# Fitting an antibody to a polar surface of riboflavin synthase

A protein surface rich in polar side chains and exposed backbone poses a chemical problem: water already satisfies those groups, and a binder must compensate for displacing it. The site considered here, on riboflavin synthase from Parachlamydiaceae, mixed such groups with charges of both signs and scattered hydrophobic residues. The binder was an antibody Fv. Every structure and outcome below was computed, and none was measured.

Target sequence: MFTGIVEELGSITAIDWKSEGARFHIQASKVLSDAKQGDSISVNGCCLTIVDHHAQGWCCDLVEETLNRTYFRTLQAGDHVNLERAIKYQDRLGGHLVQGHIDEIGQMTCKKPLKDGSWWVTIQAPPSLMRYIVHKGSIAIDGVSLTVAEIDHHHFSFAMIPHTAQATTFGIKGVGSLVNLEVDLMAKYIERLITPYQTDYSARTTS

Starting antibody: VH: QVQLVQSGAEVKKPGSSVKVSCKASGGTFSRYTMHWVRQAPGQGLEWIGRISTLSGTTNYNQKFKGRATITADKSTSTAYMELSSLRSEDTAVYYCARILGYSLGDYDYWGQGTLVTVSS VL: QIQLTQSPSSLSASVGDRVTITCSASSSSNAFYWYQQKPGKAPKAWIYYKQFLASGVPSRFSGSGSGTDYTLTISSLQPEDFATYYCQQLYRGIYTFGGGTKVEIK

The predicted pose of the binder on its target:
Amino acid sequence: MFTGIVEELGSITAIDWKSEGARFHIQASKVLSDAKQGDSISVNGCCLTIVDHHAQGWCCDLVEETLNRTYFRTLQAGDHVNLERAIKYQDRLGGHLVQGHIDEIGQMTCKKPLKDGSWWVTIQAPPSLMRYIVHKGSIAIDGVSLTVAEIDHHHFSFAMIPHTAQATTFGIKGVGSLVNLEVDLMAKYIERLITPYQTDYSARTTS
Amino acid sequence: QVQLVQSGAEVKKPGSSVKVSCKASGGTFSRYTMHWVRQAPGQGLEWIGRISTLSGTTNYNQKFKGRATITADKSTSTAYMELSSLRSEDTAVYYCARILGYSLGDYDYWGQGTLVTVSS
Amino acid sequence: QIQLTQSPSSLSASVGDRVTITCSASSSSNAFYWYQQKPGKAPKAWIYYKQFLASGVPSRFSGSGSGTDYTLTISSLQPEDFATYYCQQLYRGIYTFGGGTKVEIK
Repeated sequence: MFTGIVEELGSITAIDWKSEGARFHIQASKVLSDAKQGDSISVNGCCLTIVDHHAQGWCCDLVEETLNRTYFRTLQAGDHVNLERAIKYQDRLGGHLVQGHIDEIGQMTCKKPLKDGSWWVTIQAPPSLMRYIVHKGSIAIDGVSLTVAEIDHHHFSFAMIPHTAQATTFGIKGVGSLVNLEVDLMAKYIERLITPYQTDYSARTTS
Repeated sequence: QVQLVQSGAEVKKPGSSVKVSCKASGGTFSRYTMHWVRQAPGQGLEWIGRISTLSGTTNYNQKFKGRATITADKSTSTAYMELSSLRSEDTAVYYCARILGYSLGDYDYWGQGTLVTVSS
Repeated sequence: QIQLTQSPSSLSASVGDRVTITCSASSSSNAFYWYQQKPGKAPKAWIYYKQFLASGVPSRFSGSGSGTDYTLTISSLQPEDFATYYCQQLYRGIYTFGGGTKVEIK
């Protein structure tokens, strides 16, 4: 579990491709200060496991399903990544509960400065995901917890404060960039739990 | 805005080498990967290889491994592709490109192309 | 060796026609792209990662697919759409282009 508050901006140093899956080598320091083999680190919002580490870097294995659900096949040496350690019992929940399980990929279609020094950012998401995205709700985008400000049929928008731009890949990504999306877990649970009652209720009221 | 400007057309003899340059302006050169793609007259696109300008790491299409050498010079923001042991079938337009737009705000950037003609 | 098979290699169509171009890969990868190229010009990225339109690409274009099989569709062909279209796959750090599909006036 994660909070969607990025702790460190790391970088890909190497990728070892396998017949299925890959091993990523990632430069980091802060998120490794208390790291143990087997710990989880969010990488651009994807929960990955430490296979081995040292003071300046770590590696993780990506299974084929992870590569299929994320844009990680397009990453290369030199690319930056958002890093967050899994939450501890006493940690502050500064964002929202984020599992680190990517739902779908989106694309940034607008990034405009606002008068107050923030940025207006628009993401195109697959239609299958848009039903879980609500006005003033939370969403994790490349592992960053953000509040949805506007929604249309295929897009949602948020205001990004200067700290987020400085601390995350959103400071260097522009229009056309791919992003990993994880919708709020609450939306999925609510849909799963109310669907049988919606069907039953509709049948009772129409009959 | 990133711009990629390539060196001019070249005419080469079989067995010689050619080195094509690609100067980048705008954006941060050390933050992206430079690709080389060629297109023979009337033919499709063929990927030659790439270089990470940050790490210097290269990756090549197996077809060109041993003949192609891709380098980059951070001080001049210039990438190079050298192709040795030229043959007539190496006659093509050679493009440098940033194929995937992860940073700096735009999708792909392609150079204008460099025609390399290999003839006796 | 990774191979992409584009079909058809060429087609003739009239303005207003629905056009479908397919690309079949020897390897499964979702990192799948489409490029448009007009004569004498560098290729332009057209569709990113199976389905996302590049900036300025009209909504009559769409992309779909998964695994090894991908499709570019033009819902109503326009005069400016006559060009050659290339699919491209990124698999295990190797960039591979399809053979191209030339869309011509009928």

Antibody residues are marked HC (heavy chain) or LC (light chain), and unmarked residues belong to the target. Numbering is sequential along each chain and follows no antibody scheme. Each design was made from, and compared with, the best so far, called the working design.

## 1. HC p.Ser103Tyr

With HC p.Ser103Tyr in CDR-H3, the modelled interface improved. The serine had made no stable contact, whereas the tyrosine lay against Asp79 and Ile172 and hydrogen-bonded to the backbone and side chain of His80. Neighbouring HC Tyr102 also gained a hydrogen bond to Asn44 and contact with Leu75 and Asp79. A large ring with a polar tip probably bridged a gap that serine could not. The mutation was kept.

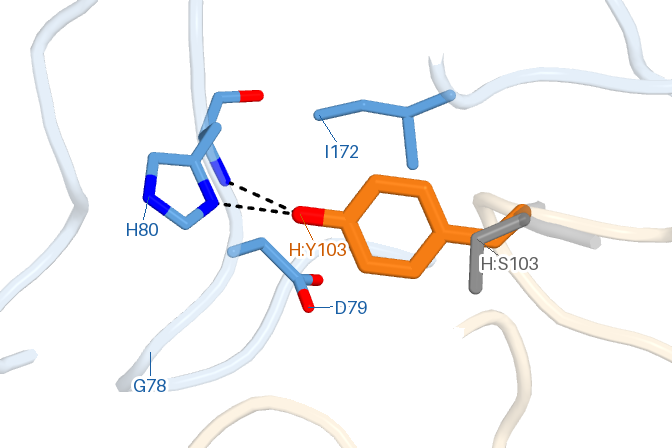
HC p.Ser103Tyr near Asp79, His80 and Ile172, with the old side chain gray, the new one orange and target residues blue. Dashes in these pictures mark polar contacts in a single prediction; a bond that most other predictions lack is treated as absent in the text.

## 2. LC p.Ser29Arg

The modelled interface deteriorated sharply with LC p.Ser29Arg in CDR-L1. Serine had rested against Arg73. Arginine formed salt bridges with Glu20 and Glu64 but brought its positive charge close to Arg73, and LC Asn30 lost hydrogen bonds to the backbone of Asn68 and Thr70. Repulsion and the disturbed neighbour may have outweighed the salt bridges. The mutation was dropped.

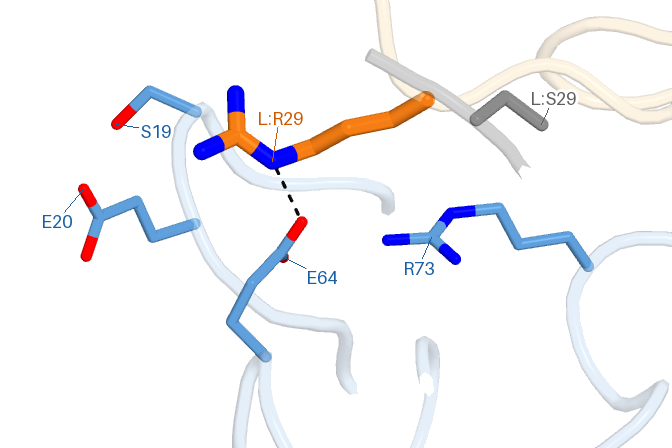
LC p.Ser29Arg beside Glu20, Glu64 and Arg73.

## 3. LC p.Asn30Gln and LC p.Tyr49Ile

This design combined LC p.Asn30Gln in CDR-L1 with LC p.Tyr49Ile in CDR-L2, and the modelled interface deteriorated severely. The asparagine had hydrogen-bonded to Arg73 and the backbone of Leu67, Asn68 and Thr70. The tyrosine had bonded to the Thr70 backbone while lying against Tyr71, Ile105 and Leu178. The variant could not be placed reliably on the target, so its contacts were unknown, and neither mutation could be blamed alone. Both were discarded.

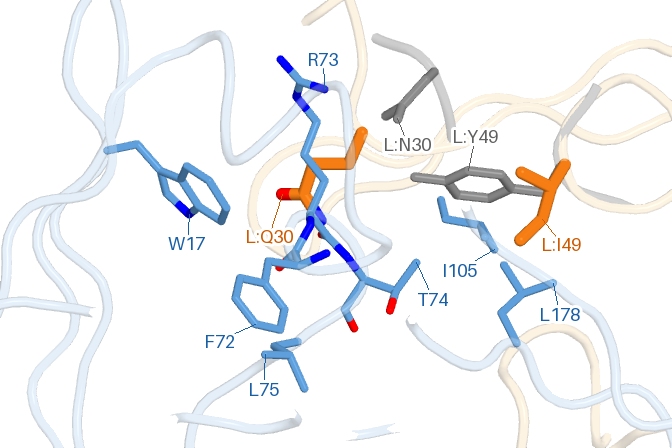
LC p.Asn30Gln and LC p.Tyr49Ile, overlaid on the earlier design's pose, near Arg73, Thr74, Ile105 and Leu178.

## 4. HC p.Arg50Tyr and LC p.Arg92Ser

Together, HC p.Arg50Tyr in CDR-H2 and LC p.Arg92Ser in CDR-L3 improved the modelled interface. HC Tyr50 still touched Gln76 and LC Ser92 still touched Trp17, although the arginines' hydrogen bonds to Gln76 and the Lys18 backbone disappeared. Arg73 lost its bond to LC Asn30 but gained one to LC Ser29, along with contacts from LC Ala31 and LC Tyr91. Reducing the antibody's positive charge may have eased the approach to Arg73, though the mutations were not tested separately. Both entered the working design.

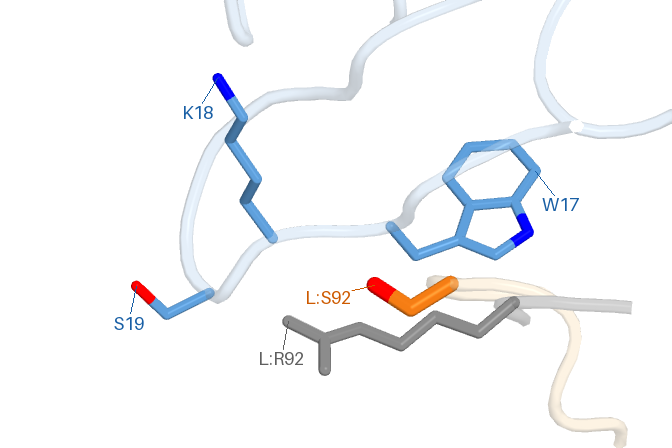
LC p.Arg92Ser beside Trp17, Lys18 and Ser19.

## 5. HC p.Thr33Gln and LC p.Ser92Trp

HC p.Thr33Gln in CDR-H1 was paired with LC p.Ser92Trp in CDR-L3, and the modelled interface deteriorated greatly. Glutamine preserved hydrogen bonding to Gln76. Tryptophan traded the serine's Trp17 contact for the stretch from Lys18 to Gly21, plus Glu64 and Leu67. Meanwhile, HC Tyr102 and HC Tyr103 lost bonds to Asn44 and His80, respectively. The bulky indole might have shifted the antibody, but the cause was not isolated. Neither mutation was kept.

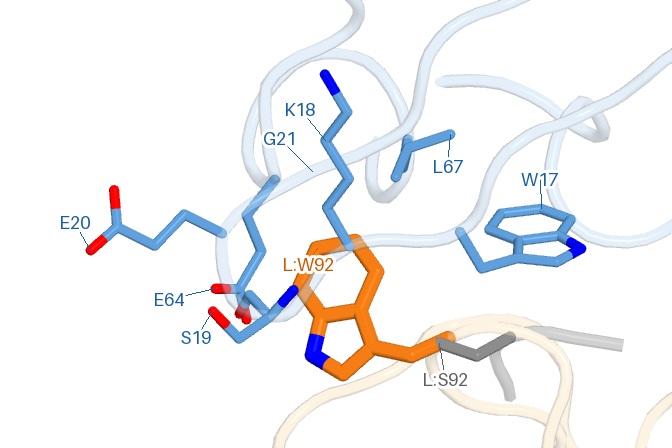
LC p.Ser92Trp with Trp17 to Gly21, Glu64 and Leu67.

## 6. HC p.Ile99Arg

HC p.Ile99Arg in CDR-H3 improved the modelled interface. Neither side chain touched the target consistently. Elsewhere, HC Arg31 gained a hydrogen bond to the Gly78 backbone and HC Tyr103 lost one to His80. This exchange did not explain the result, and the effect may have been indirect. The arginine was carried forward.

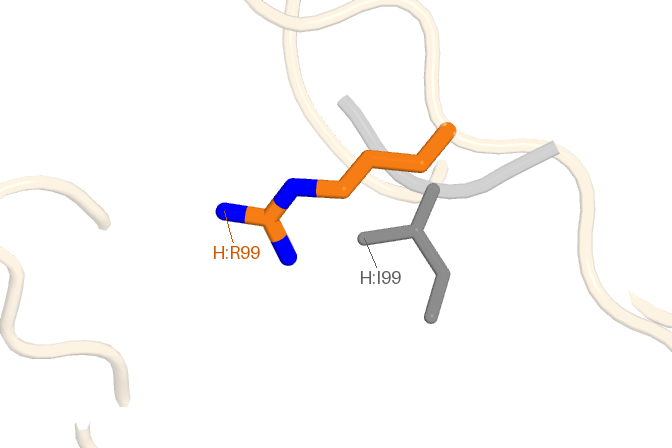
HC p.Ile99Arg, with no target residue near enough to be drawn.

## 7. HC p.Thr33Asn

HC p.Thr33Asn in CDR-H1 left the modelled interface essentially unchanged. Threonine only grazed Gln76 at this stage, and asparagine hydrogen-bonded to it, but HC Arg31 lost its bond to the Gly78 backbone. Gain and loss plausibly cancelled. The working design retained threonine.

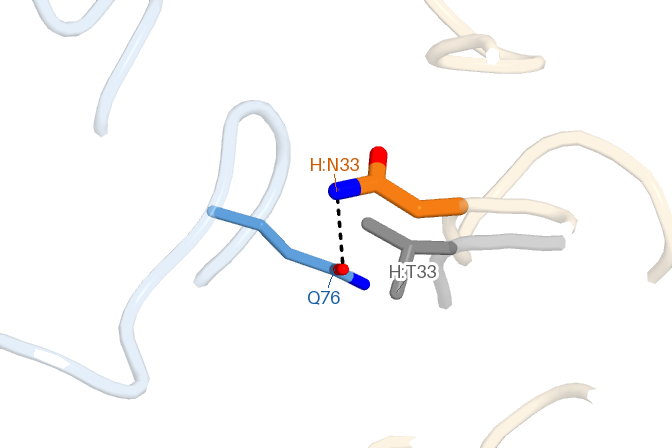
HC p.Thr33Asn beside Gln76, with the old binder overlaid on the new pose.

## 8. HC p.Gly105Ala and LC p.Tyr33Pro

With HC p.Gly105Ala in CDR-H3 and LC p.Tyr33Pro in CDR-L1, the modelled interface stayed about the same. The glycine had skimmed Val175, Gly176 and Ser177, and the tyrosine had brushed Thr74. Neither replacement made a lasting contact. HC Arg99 gained hydrogen bonds to Gln76 and the Thr74 backbone, while LC Leu90 left Arg73. The mutated positions apparently contributed little directly, and neither change was adopted.

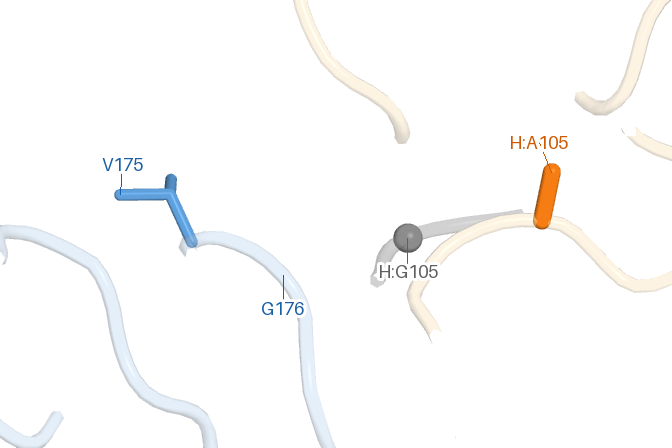
HC p.Gly105Ala near Val175 and Gly176.

## 9. HC p.Leu54His

The modelled interface held roughly steady after HC p.Leu54His in CDR-H2. Histidine sat against Gly78 just as leucine had. Glycine offers only backbone to lean on, and either side chain seemed able to cover it. Leucine stayed in the working design.

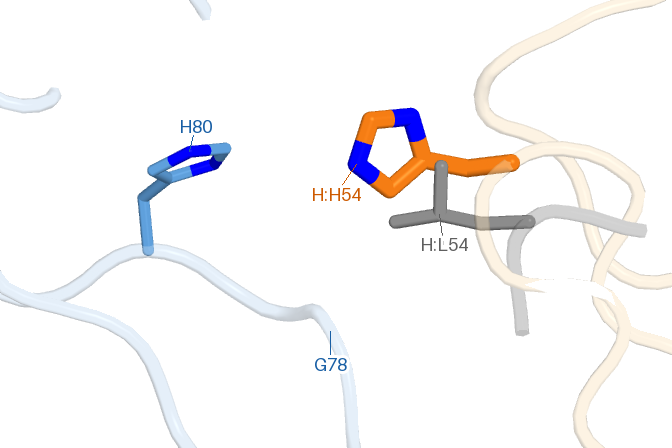
HC p.Leu54His near Gly78 and His80.

## 10. LC p.Tyr49Val

LC p.Tyr49Val in CDR-L2 made the modelled interface deteriorate. Tyrosine had spanned Tyr71, Thr74, Ile105 and Leu178 and hydrogen-bonded to the Thr70 backbone, whereas valine reached only Leu178. Hydrophobicity alone was apparently insufficient, since valine lacks both the ring's reach and its hydroxyl. The mutation was rejected.

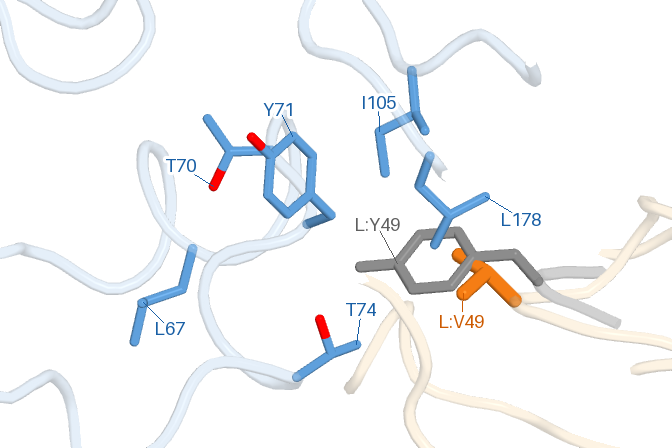
LC p.Tyr49Val among Thr70, Tyr71, Thr74, Ile105 and Leu178.

## 11. HC p.Ser55Trp and LC p.Tyr48Ser

When HC p.Ser55Trp in CDR-H2 accompanied LC p.Tyr48Ser in the framework, the modelled interface deteriorated steeply. HC Ser55 had scarcely reached Ala77. Tryptophan covered Thr13, Gln27 and Ala77 and hydrogen-bonded to Ser11 and the Ile12 backbone. LC Ser48, however, lost the tyrosine's hydrogen bond and packing with Gln107, and LC Ser29 and LC Asn30 also lost hydrogen bonds. The light-chain losses may have outweighed the heavy-chain gains, though either mutation could have been responsible. Both were dropped.

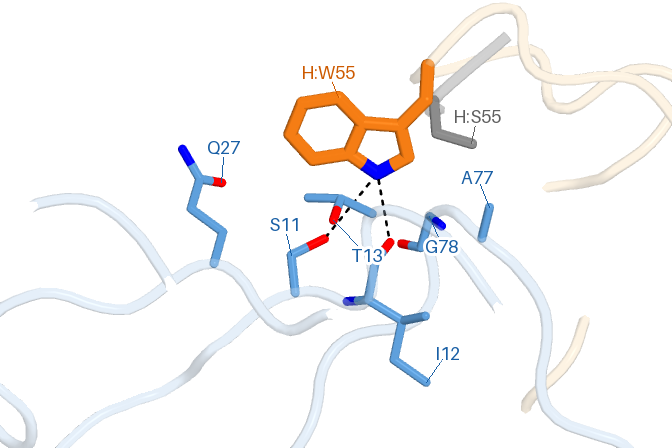
HC p.Ser55Trp near Ser11, Ile12, Thr13, Gln27 and Ala77, with the old binder overlaid on the new pose.

## 12. LC p.Tyr49Arg

After LC p.Tyr49Arg in CDR-L2, the modelled interface deteriorated severely. No dependable arrangement of the complex emerged, so the arginine's contacts could not be read. The tyrosine's neighbours had included Tyr71, Ile105 and Leu178, a largely nonpolar setting likely to suit a charge poorly. Taken with the valine result, this suggested a preference for a long, uncharged ring. Tyrosine was retained.

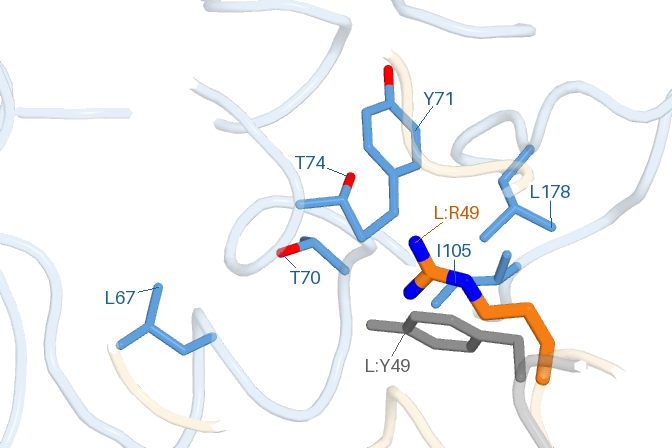
LC p.Tyr49Arg, overlaid on the earlier design's pose, among Thr70, Tyr71, Ile105 and Leu178.

## 13. HC p.Leu54Tyr and HC p.Leu104Thr

Combining HC p.Leu54Tyr in CDR-H2 with HC p.Leu104Thr in CDR-H3 improved the modelled interface. Tyrosine kept the Gly78 contact and extended to Thr13 and Ala77, which histidine had not done. Threonine exchanged the leucine's contact with Gly174 for a light touch on Gly176 and Leu178. Adjacent HC Tyr103 gained contact with Lys173 and a hydrogen bond between its own backbone and that of Leu178. Wider ring coverage, a better-seated CDR-H3 or both could have helped. Both mutations were kept.

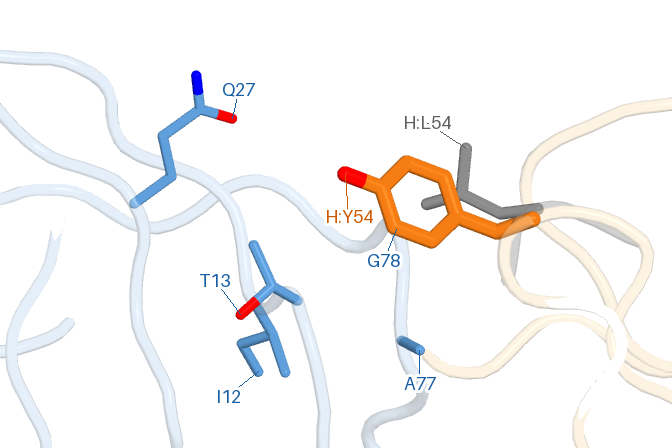
HC p.Leu54Tyr near Thr13, Ala77 and Gly78, with the old binder overlaid on the new pose.

## 14. HC p.Thr104Val and LC p.Phe52Trp

HC p.Thr104Val in CDR-H3 and LC p.Phe52Trp in CDR-L2 together caused the modelled interface to deteriorate. Valine, shaped like threonine but lacking its hydroxyl, merely brushed Val175. Tryptophan kept the phenylalanine's contacts with Gln107 and Leu178 and added Gly106 and Gln124 to Pro126. Yet HC Arg31, HC Thr33 and HC Tyr54 lost interactions with Gly78, Gln76 and Thr13, respectively. Extra bulk at one edge may have loosened the other. Neither mutation was carried forward.

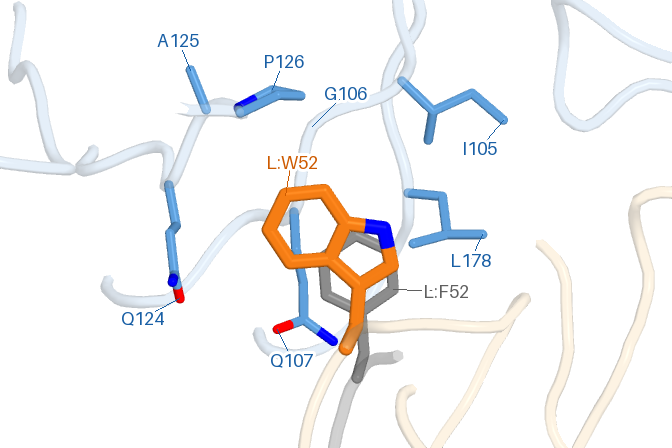
LC p.Phe52Trp near Gly106, Gln107, Gln124 to Pro126 and Leu178.

## 15. HC p.Tyr54Thr and LC p.Tyr95Lys

With HC p.Tyr54Thr in CDR-H2 and LC p.Tyr95Lys in CDR-L3, the modelled interface deteriorated greatly. Threonine touched Ala77 and bonded to its backbone but gave up Thr13 and Gly78. LC Tyr95 had grazed Gln76, while lysine found no stable partner. HC Gly101 also lost its backbone hydrogen bond to Thr74. Reduced coverage and an added positive charge were both plausible causes. The working design stood.

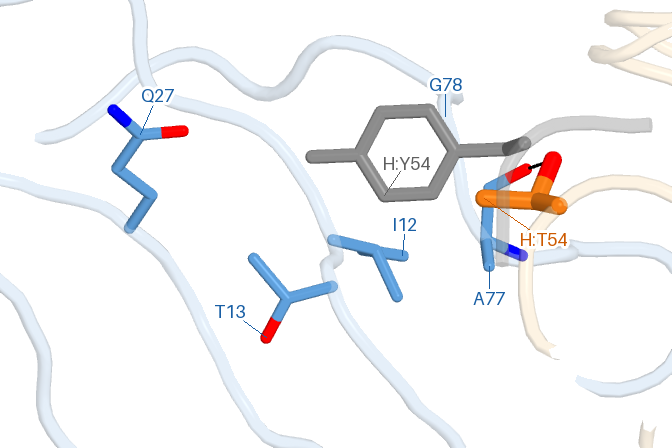
HC p.Tyr54Thr near Thr13, Ala77 and Gly78.

## 16. HC p.Thr33Asp and HC p.Thr104Leu

This design joined HC p.Thr33Asp in CDR-H1 to the reversion HC p.Thr104Leu in CDR-H3, and the modelled interface deteriorated. Aspartate reproduced the threonine's interactions with Gln76, and leucine pressed more closely against Gly176. However, LC Tyr48 lost hydrogen bonds to Gln107 and the Gly176 backbone, and HC Tyr54 left Thr13. Leucine may have crowded LC Tyr48, or aspartate may have been costly to strip of water. Both mutations were set aside.

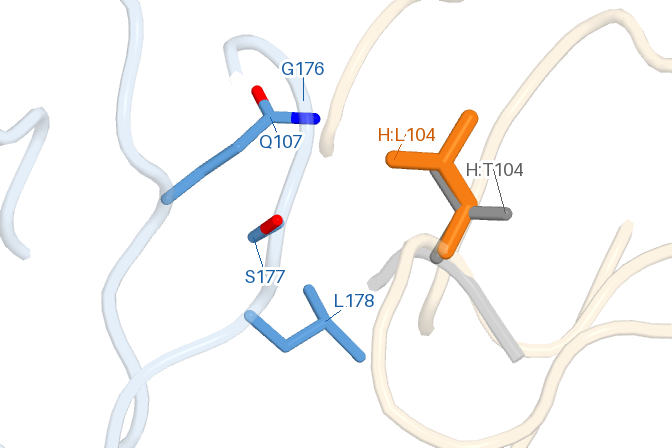
HC p.Thr104Leu near Gln107, Gly176, Ser177 and Leu178.

## What the target wants from a binder

Design 13 was the best overall, with a confidently predicted interface that was greatly improved over the start. It carried HC p.Arg50Tyr, HC p.Leu54Tyr, HC p.Ile99Arg, HC p.Ser103Tyr, HC p.Leu104Thr and LC p.Arg92Ser.

Final antibody: VH: QVQLVQSGAEVKKPGSSVKVSCKASGGTFSRYTMHWVRQAPGQGLEWIGYISTYSGTTNYNQKFKGRATITADKSTSTAYMELSSLRSEDTAVYYCARRLGYYTGDYDYWGQGTLVTVSS VL: QIQLTQSPSSLSASVGDRVTITCSASSSSNAFYWYQQKPGKAPKAWIYYKQFLASGVPSRFSGSGSGTDYTLTISSLQPEDFATYYCQQLYSGIYTFGGGTKVEIK

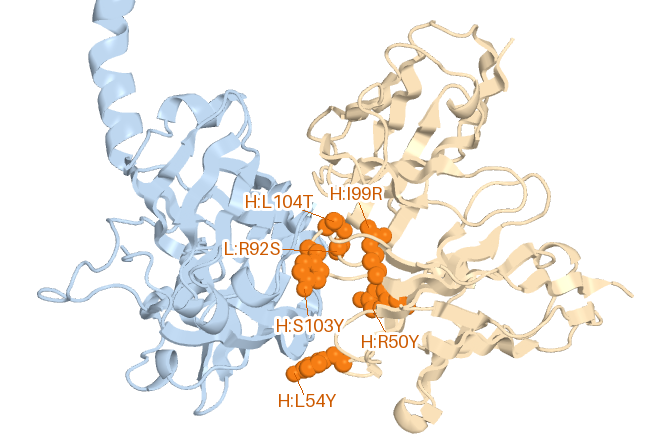
The final complex, with the target pale blue, the antibody pale orange and side chains that differ from the start as orange spheres.

The predictions favored tyrosines, which combine a broad face with hydrogen bonding. The clearest cases were LC Tyr49, against Tyr71, Ile105 and Leu178, and HC Tyr103, which finally engaged Ile172, Lys173 and Leu178. Support for HC Tyr54 over Thr13, Ala77 and Gly78, and for LC Tyr48 at Gln107, came only from paired mutations. HC Tyr102 and LC Tyr91 also lined the interface but were never varied.

Around these rings, the models favored small, neutral polar residues: LC Ser29 at Arg73, LC Asn30 and LC Ser92 at exposed backbone, threonine or asparagine at HC position 33 facing Gln76, and probably HC Thr104. HC Arg99 was favored for unclear reasons.

The predictions argued against placing positive charge beside Arg73 or replacing LC Tyr49 with a short or charged side chain. They also counselled caution with bulk: every design that introduced tryptophan, always alongside another mutation, gained local contacts while the modelled interface as a whole deteriorated.